The starting design is a nanobody (VHH) modelled against a PP2 domain-containing protein. Its CDR3 lies across the target's strands, its CDR2 sits by a patch of mixed charges, and framework side chains rest against nearby loops. Every structure and binding effect here is calculated, and none has been measured.

Target sequence: QNRLKMDPEEVEARKYLGLQVQLGHCLSYILPQADEKLLWPSYIPLFDQLVYGISLNNGAQKYYLNKQTNSNRVYIPPKSLNIAWGHDPRYWKWELLEEWDKRALLAVLIKVNWFDVRGSVKASLLSSRILYLVAFVVYFNEDAHGWHVPVNLVLKKPNGCKIESKVNIEGKPKGEYFEVDAGELILDNCGCGDSGIIEFAMYEHGSHEKRGLVMKGVILRSKASDGCPHANVK

Starting nanobody: QVQLVESGGGLVQSGDSLRLSCTASGRPISSLNNGWYRQAPGKRRELVADIGTSGDIYYADSVKGRFTISRDNTKDTVYLQMNSLKPEDTAVYYCNAEDLRVLIEYWGKGTQVTVSS

Predicted structure:
Amino acid sequence: QNRLKMDPEEVEARKYLGLQVQLGHCLSYILPQADEKLLWPSYIPLFDQLVYGISLNNGAQKYYLNKQTNSNRVYIPPKSLNIAWGHDPRYWKWELLEEWDKRALLAVLIKVNWFDVRGSVKASLLSSRILYLVAFVVYFNEDAHGWHVPVNLVLKKPNGCKIESKVNIEGKPKGEYFEVDAGELILDNCGCGDSGIIEFAMYEHGSHEKRGLVMKGVILRSKASDGCPHANVK
Amino acid sequence: QVQLVESGGGLVQSGDSLRLSCTASGRPISSLNNGWYRQAPGKRRELVADIGTSGDIYYADSVKGRFTISRDNTKDTVYLQMNSLKPEDTAVYYCNAEDLRVLIEYWGKGTQVTVSS
Repeated sequence: QNRLKMDPEEVEARKYLGLQVQLGHCLSYILPQADEKLLWPSYIPLFDQLVYGISLNNGAQKYYLNKQTNSNRVYIPPKSLNIAWGHDPRYWKWELLEEWDKRALLAVLIKVNWFDVRGSVKASLLSSRILYLVAFVVYFNEDAHGWHVPVNLVLKKPNGCKIESKVNIEGKPKGEYFEVDAGELILDNCGCGDSGIIEFAMYEHGSHEKRGLVMKGVILRSKASDGCPHANVK
Repeated sequence: QVQLVESGGGLVQSGDSLRLSCTASGRPISSLNNGWYRQAPGKRRELVADIGTSGDIYYADSVKGRFTISRDNTKDTVYLQMNSLKPEDTAVYYCNAEDLRVLIEYWGKGTQVTVSS
């Protein structure tokens, strides 16, 4: 290293990636699941690729590093969710939207009485001892009706603990995305290889008709960067 | 796309109050998740408070009861009212915004807050 001058950005990228290993962000577990060719071993391009976001497991999740907070985020698209009646075009429509240079397939609720959207994600995709918010990302289109009854949210942690809540989403602005919070969690263990499943659901099973909710997916995003004990050594 | 400009930092004494402002351009602030982060020398950037598109608010334990986040949609501005300031609150404070449509975060350049004992 001292025999060759290094770009300050390369030094910082190497430091950050080394800290991610120390924090137990499990990059060695996550990187082999990537759908796209990683820019390894060039640290700066790889680091930029991870910050931009990488698709995992044939598009089942998208994974992002946040260099500013030394944390990560996981996005789960609606195609990876279990949507009641989601295959029936009488009840749900799937629309391809172009968002910048990306395409996103969104689930558009035409109408149902039995509204039920569930999903899960492996705990090993998250950083241990970092506080995460789990939230459904949705918006109301112009047909939105039937949201006067609060929706039910469930977050089930790998240890089996459940958070159950009801959230009033009536009156949210149409055409603007918003989060519906399922709950918060912290994974107890530090290190790669933590197992277990995080499960989440958003549902309302009343007999009234619900219309016009557009499901973008679920996001798991960090709220605090407590990390493992090694996080702040450098 | 989205530009964030912070203001309101400065040097104050322990026990004083300050109000930080962050003005957004490029997208209505009502369509963004907004947050305030801070970074002290030698420390990582930490979340202080956020306010979501639905109006849900979160505070870090270290500031709960002393700091208040709010938003004025007509001015595209998010505020952080900081009361009962302590030397431990000394940091550069950064405005953050997240656009849920594209899952992109934006950051301001930061404003220094220094609390003398």

Residues are numbered sequentially along each chain, without an antibody numbering scheme. In CDR3, the binder's Leu100 nestles among the target's Val137, Tyr177, Phe178 and Glu179, while its Glu98 pairs with the target's Arg73. Each variant is built on the running best, initially this design, and compared with it.

Q: What happens with D50I and T53R, both in CDR2?

A: Predicted binding is much weaker. The binder's Asp50 had formed salt bridges with the target's Arg221 and Lys223, and its Thr53 had hydrogen-bonded to the backbone of target Tyr177 and leaned on Phe178. Isoleucine cannot pair with a charge, and arginine may be too long, but the variant has no reliable pose to confirm either idea.

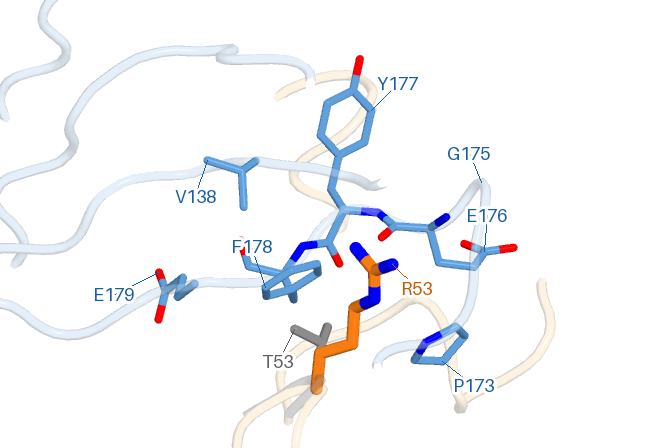
T53R laid onto the earlier pose near target Tyr177, Phe178 and Glu179, with the old side chain gray, the new one orange and target residues blue. Each close-up shows one of several predicted models, with close polar atoms joined by dashes; the description keeps to bonds found in a majority of the models.

Q: How about L103Q and I104M in CDR3?

A: The pair greatly weakens predicted binding and leaves the pose uncertain. The binder's Leu103 had rested against target Tyr75 and Lys216, with a backbone hydrogen bond to Arg73, and its Ile104 had touched target Trp100. A polar glutamine may suit leucine's niche poorly, though the two swaps cannot be separated.

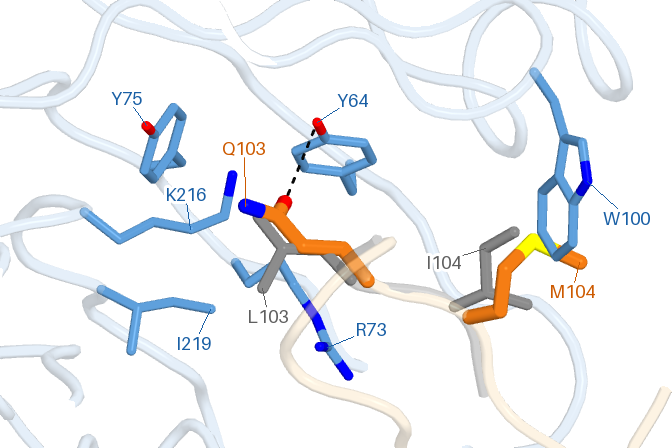
L103Q and I104M with target Tyr64, Arg73, Tyr75, Trp100 and Lys216.

Q: What do D50N and E98D do?

A: Predicted binding is about the same, so the starting design stays. The binder's Asn50 gives up aspartate's salt bridges and only grazes target Arg221. Its shorter Asp98 still pairs with target Arg73 and no longer sits close to the like-charged Glu179. Either the effects cancel or neither matters much.

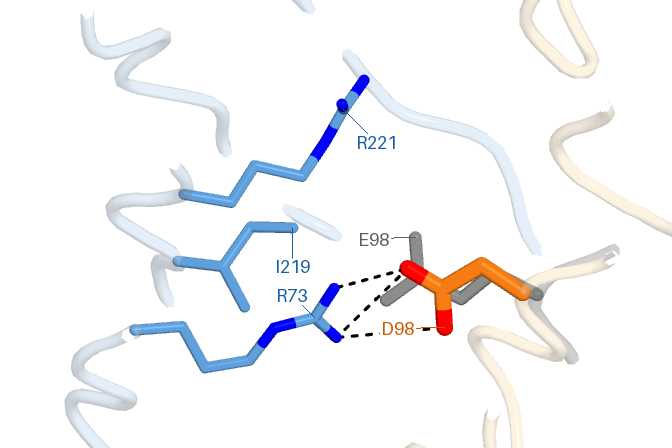
E98D beside target Arg73, Ile219 and Arg221.

Q: And N33G in CDR1 with L100I in CDR3?

A: This variant is predicted to bind far more weakly, and it finds no dependable pose. Glycine has no side chain to replace Asn33's hydrogen bond to target Glu179. Isoleucine branches closer to the backbone than leucine and may fit less well among target Val137, Tyr177 and Phe178. Either swap could be responsible.

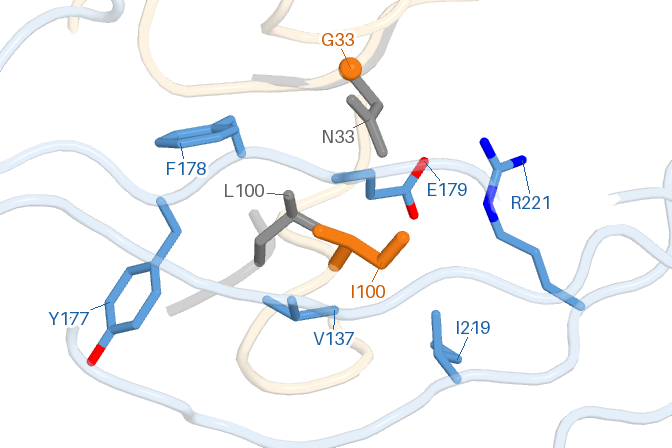
L100I and N33G laid onto the earlier pose, near target Val137, Tyr177, Phe178, Glu179 and Arg221.

Q: What comes of E98L and V102T in CDR3?

A: Predicted binding is much stronger, and this variant becomes the running best. The binder's Leu98 lies against target Arg73, giving up the salt bridge but also removing a negative charge near target Glu179. Its Thr102 touches target Trp100, where valine had touched Glu99, and its Ile104 loses contact with that tryptophan. Nonpolar contact with arginine's long side chain may be worth more here than charge pairing, although the swaps share the credit.

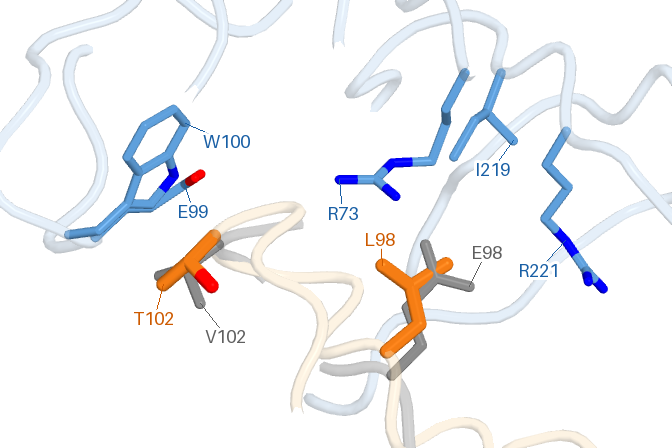
E98L and V102T with target Arg73, Glu99, Trp100 and Arg221.

Q: What about two aromatic swaps, T53Y and T102W?

A: They make predicted binding much weaker. The binder's Tyr53 reaches target Pro173 and Glu176 but loses threonine's hydrogen bond to the Tyr177 backbone. Its Trp102 trades target Trp100 for Leu97, Glu98, Glu99, Lys102 and Arg103, hydrogen-bonding to Glu99. The binder's Leu98 also comes off target Arg73, suggesting that the large rings gain surface by disturbing the existing fit.

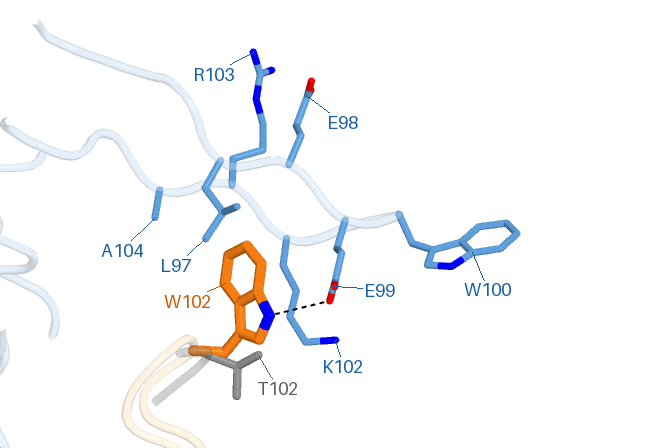
T102W among target Leu97, Glu98, Glu99, Trp100, Lys102 and Arg103.

Q: How does S54R in CDR2 fare alongside T102I?

A: Predicted binding comes out far weaker. The binder's Ser54 had hydrogen-bonded to target Lys172, whereas Arg54 merely lies against that lysine and Phe178, plausibly bringing like charges together. Its Ile102 keeps the contact with target Trp100 but lacks threonine's hydroxyl. A new hydrogen bond from framework Arg45 to target Gln68 does not compensate.

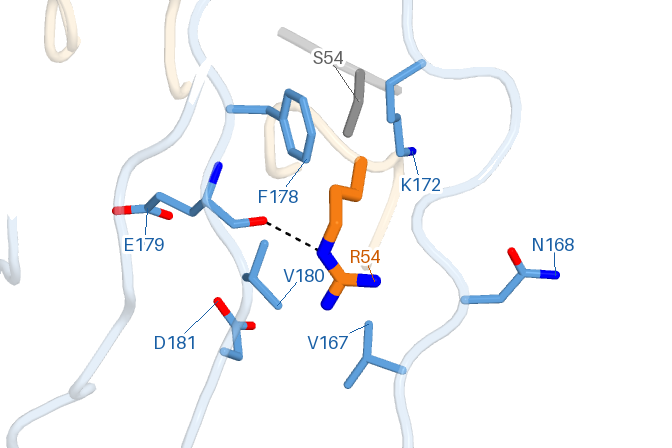
S54R near target Lys172, Phe178, Glu179 and Asp181.

Q: What does G52S in CDR2 do alone?

A: It leaves predicted binding essentially unchanged and is not carried forward. The binder's Gly52 had no consistent contact with the target, and serine just brushes target Glu179. There seems to be room for a small side chain but little for it to do.

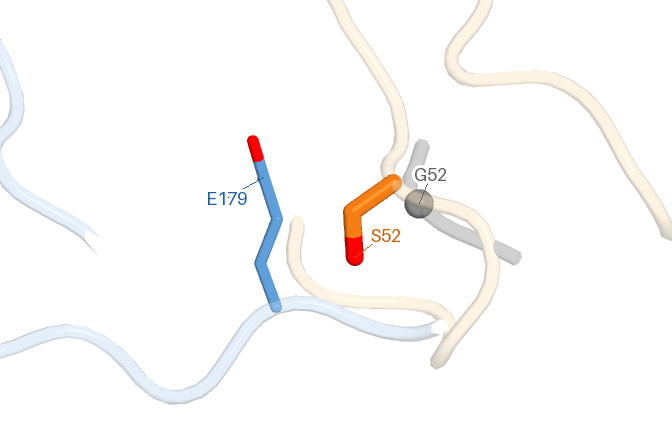
G52S next to target Glu179.

Q: And S54K with Y58H, both in CDR2?

A: Much weaker binding is predicted. The binder's Lys54 touches target Lys172 without serine's hydrogen bond. Its His58 keeps tyrosine's contact with target Lys223 and adds a hydrogen bond, while framework Leu47 reaches target Ala224. Both variants with a long, positive residue at 54 lose ground, which suggests repulsion from Lys172, though neither isolates it.

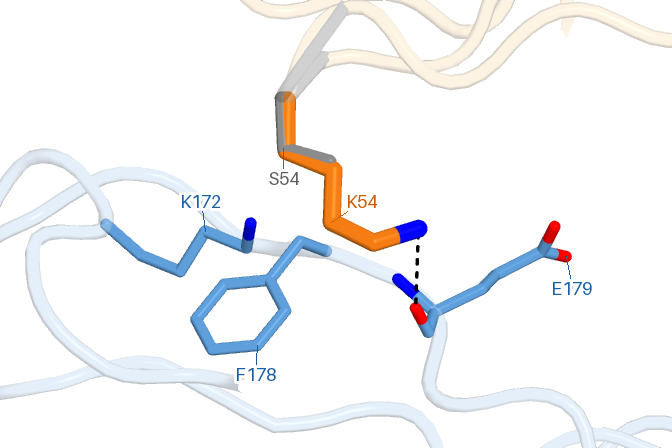
S54K beside target Lys172, Phe178 and Glu179.

Q: What follows from Y58T and L100V?

A: Predicted binding is weaker. The binder's Thr58 hydrogen-bonds to target Lys223, and its Ser30 and Ser54 gain hydrogen bonds to target Glu176 and Asp181. However, Val100 falls short of target Phe178, which leucine reached, and the binder's Leu103 loses target Lys216. Looser CDR3 packing may outweigh the added polar contacts.

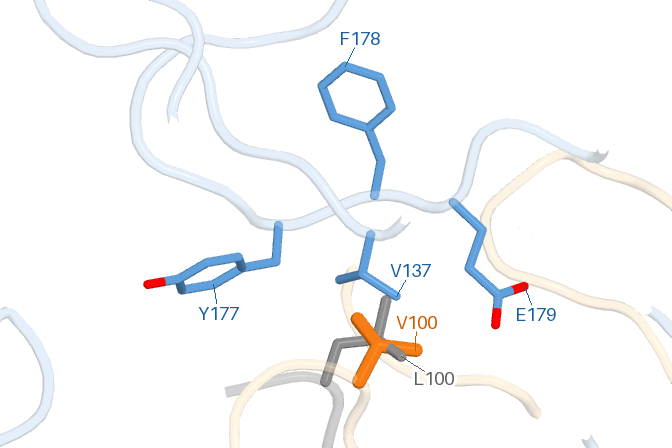
L100V with target Val137, Tyr177, Phe178 and Glu179.

Q: What happens with Y58G alone?

A: Predicted binding grows stronger, making this the running best. The binder's Tyr58 had leaned on target Lys223, while glycine hardly meets Lys223 or Ala224. The pose shifts: binder Leu47 settles against target Ala224, Asp50 hydrogen-bonds to that alanine's backbone, and Ser54 hydrogen-bonds to target Asp181. Removing the ring probably lets the neighbouring residues sit more comfortably.

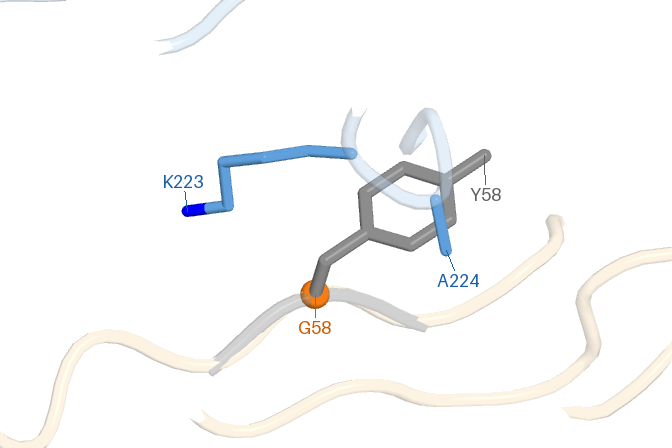
Y58G near target Lys223 and Ala224, with the old binder laid onto the new pose.

Q: What is the effect of L98F in CDR3?

A: This single swap leaves predicted binding much weaker. The binder's Phe98 keeps leucine's contact with target Arg73 and also reaches Ile219. But the pose moves, costing the binder's Asp50 its hydrogen bond to target Ala224 and framework Asp61 its contact with target Asp226. The ring appears too bulky to fit without displacing the rest.

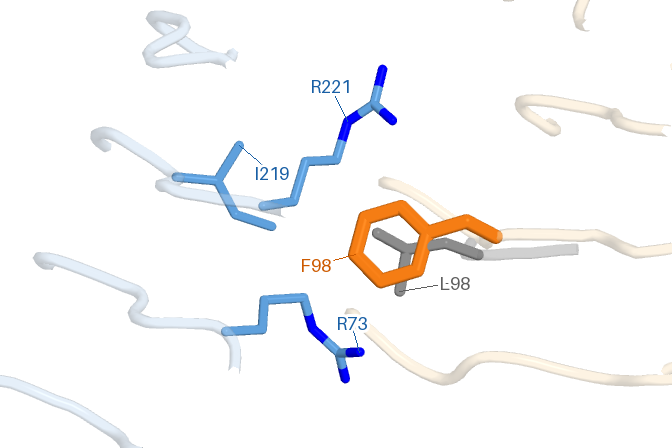
L98F with target Arg73, Ile219 and Arg221.

Q: How do N33L and T53V play out?

A: Together they give weaker predicted binding. The binder's Leu33 still touches target Glu179 and Arg221, and its Val53 still touches Phe178, but the hydrogen bonds from asparagine to Glu179 and from threonine to its backbone vanish. The binder's Ser54 switches from target Asp181 to Lys172, and Asp61 lets go of target Asp226. Despite new hydrogen bonds to the backbone of target Ser225 and Asp226, leaving Glu179 without these polar partners seems costly.

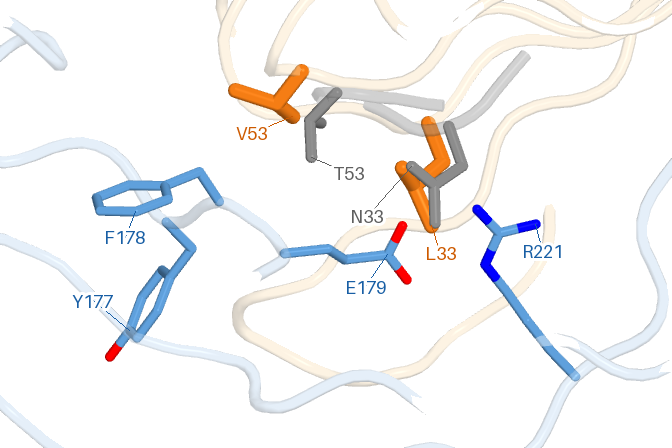
T53V and N33L near target Tyr177, Phe178, Glu179 and Arg221.

Q: What about N33T with I104Q?

A: Predicted binding is stronger, and the variant takes over as the running best. The binder's Thr33 stays against target Arg221 and drops asparagine's hydrogen bond to Glu179, but its Thr53 now makes further hydrogen bonds to that glutamate. Where Ile104 had no lasting contact, Gln104 rests on target Tyr52 and hydrogen-bonds to its backbone. The binder's Leu103 also gains target Tyr64. Either swap, or both, could account for the gain.

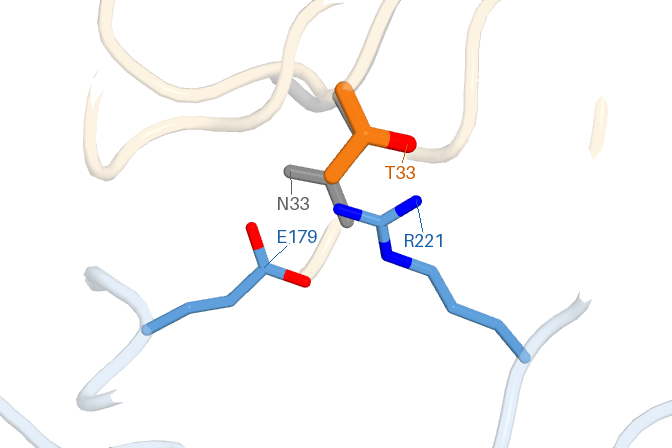
N33T beside target Glu179 and Arg221.

That variant is the best overall, carrying N33T, Y58G, E98L, V102T and I104Q. Its predicted binding is much stronger than the starting design's, and its interface is modelled with confidence.

Final nanobody: QVQLVESGGGLVQSGDSLRLSCTASGRPISSLTNGWYRQAPGKRRELVADIGTSGDIGYADSVKGRFTISRDNTKDTVYLQMNSLKPEDTAVYYCNALDLRTLQEYWGKGTQVTVSS

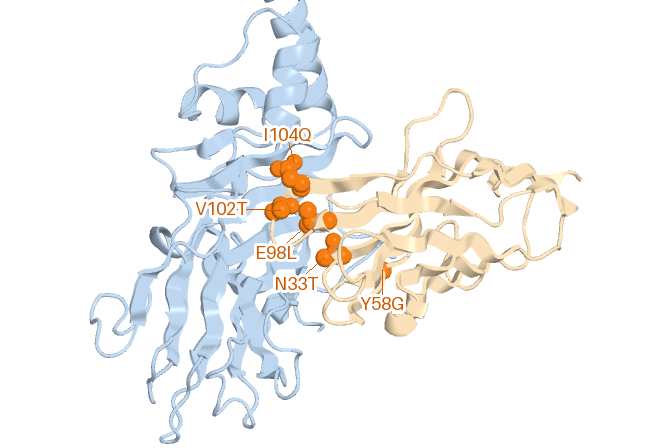
The final complex, with the target pale blue, the binder pale orange and the side chains that differ from the start as orange spheres.

For this target, the predictions favor a CDR3 with medium-sized nonpolar side chains: Leu98 against target Arg73, Leu100 among Val137, Tyr177 and Phe178, and Leu103 by Tyr64, Tyr75 and Lys216. Polar residues complete the loop, with Thr102 on target Trp100 and Gln104 at Tyr52. Elsewhere they favor small side chains: Thr33 by target Arg221, Thr53 hydrogen-bonding to Glu179, Ser54 to Asp181, and glycine at 58, which seems to let the binder settle against Ala224.

The clearest thing to avoid is phenylalanine at binder position 98. On the less direct evidence of paired swaps, the predictions also disfavor bulk at 53 and 102, positive charge at 54, beta-branched residues at 100, and stripping target Glu179 of its hydrogen-bond partners.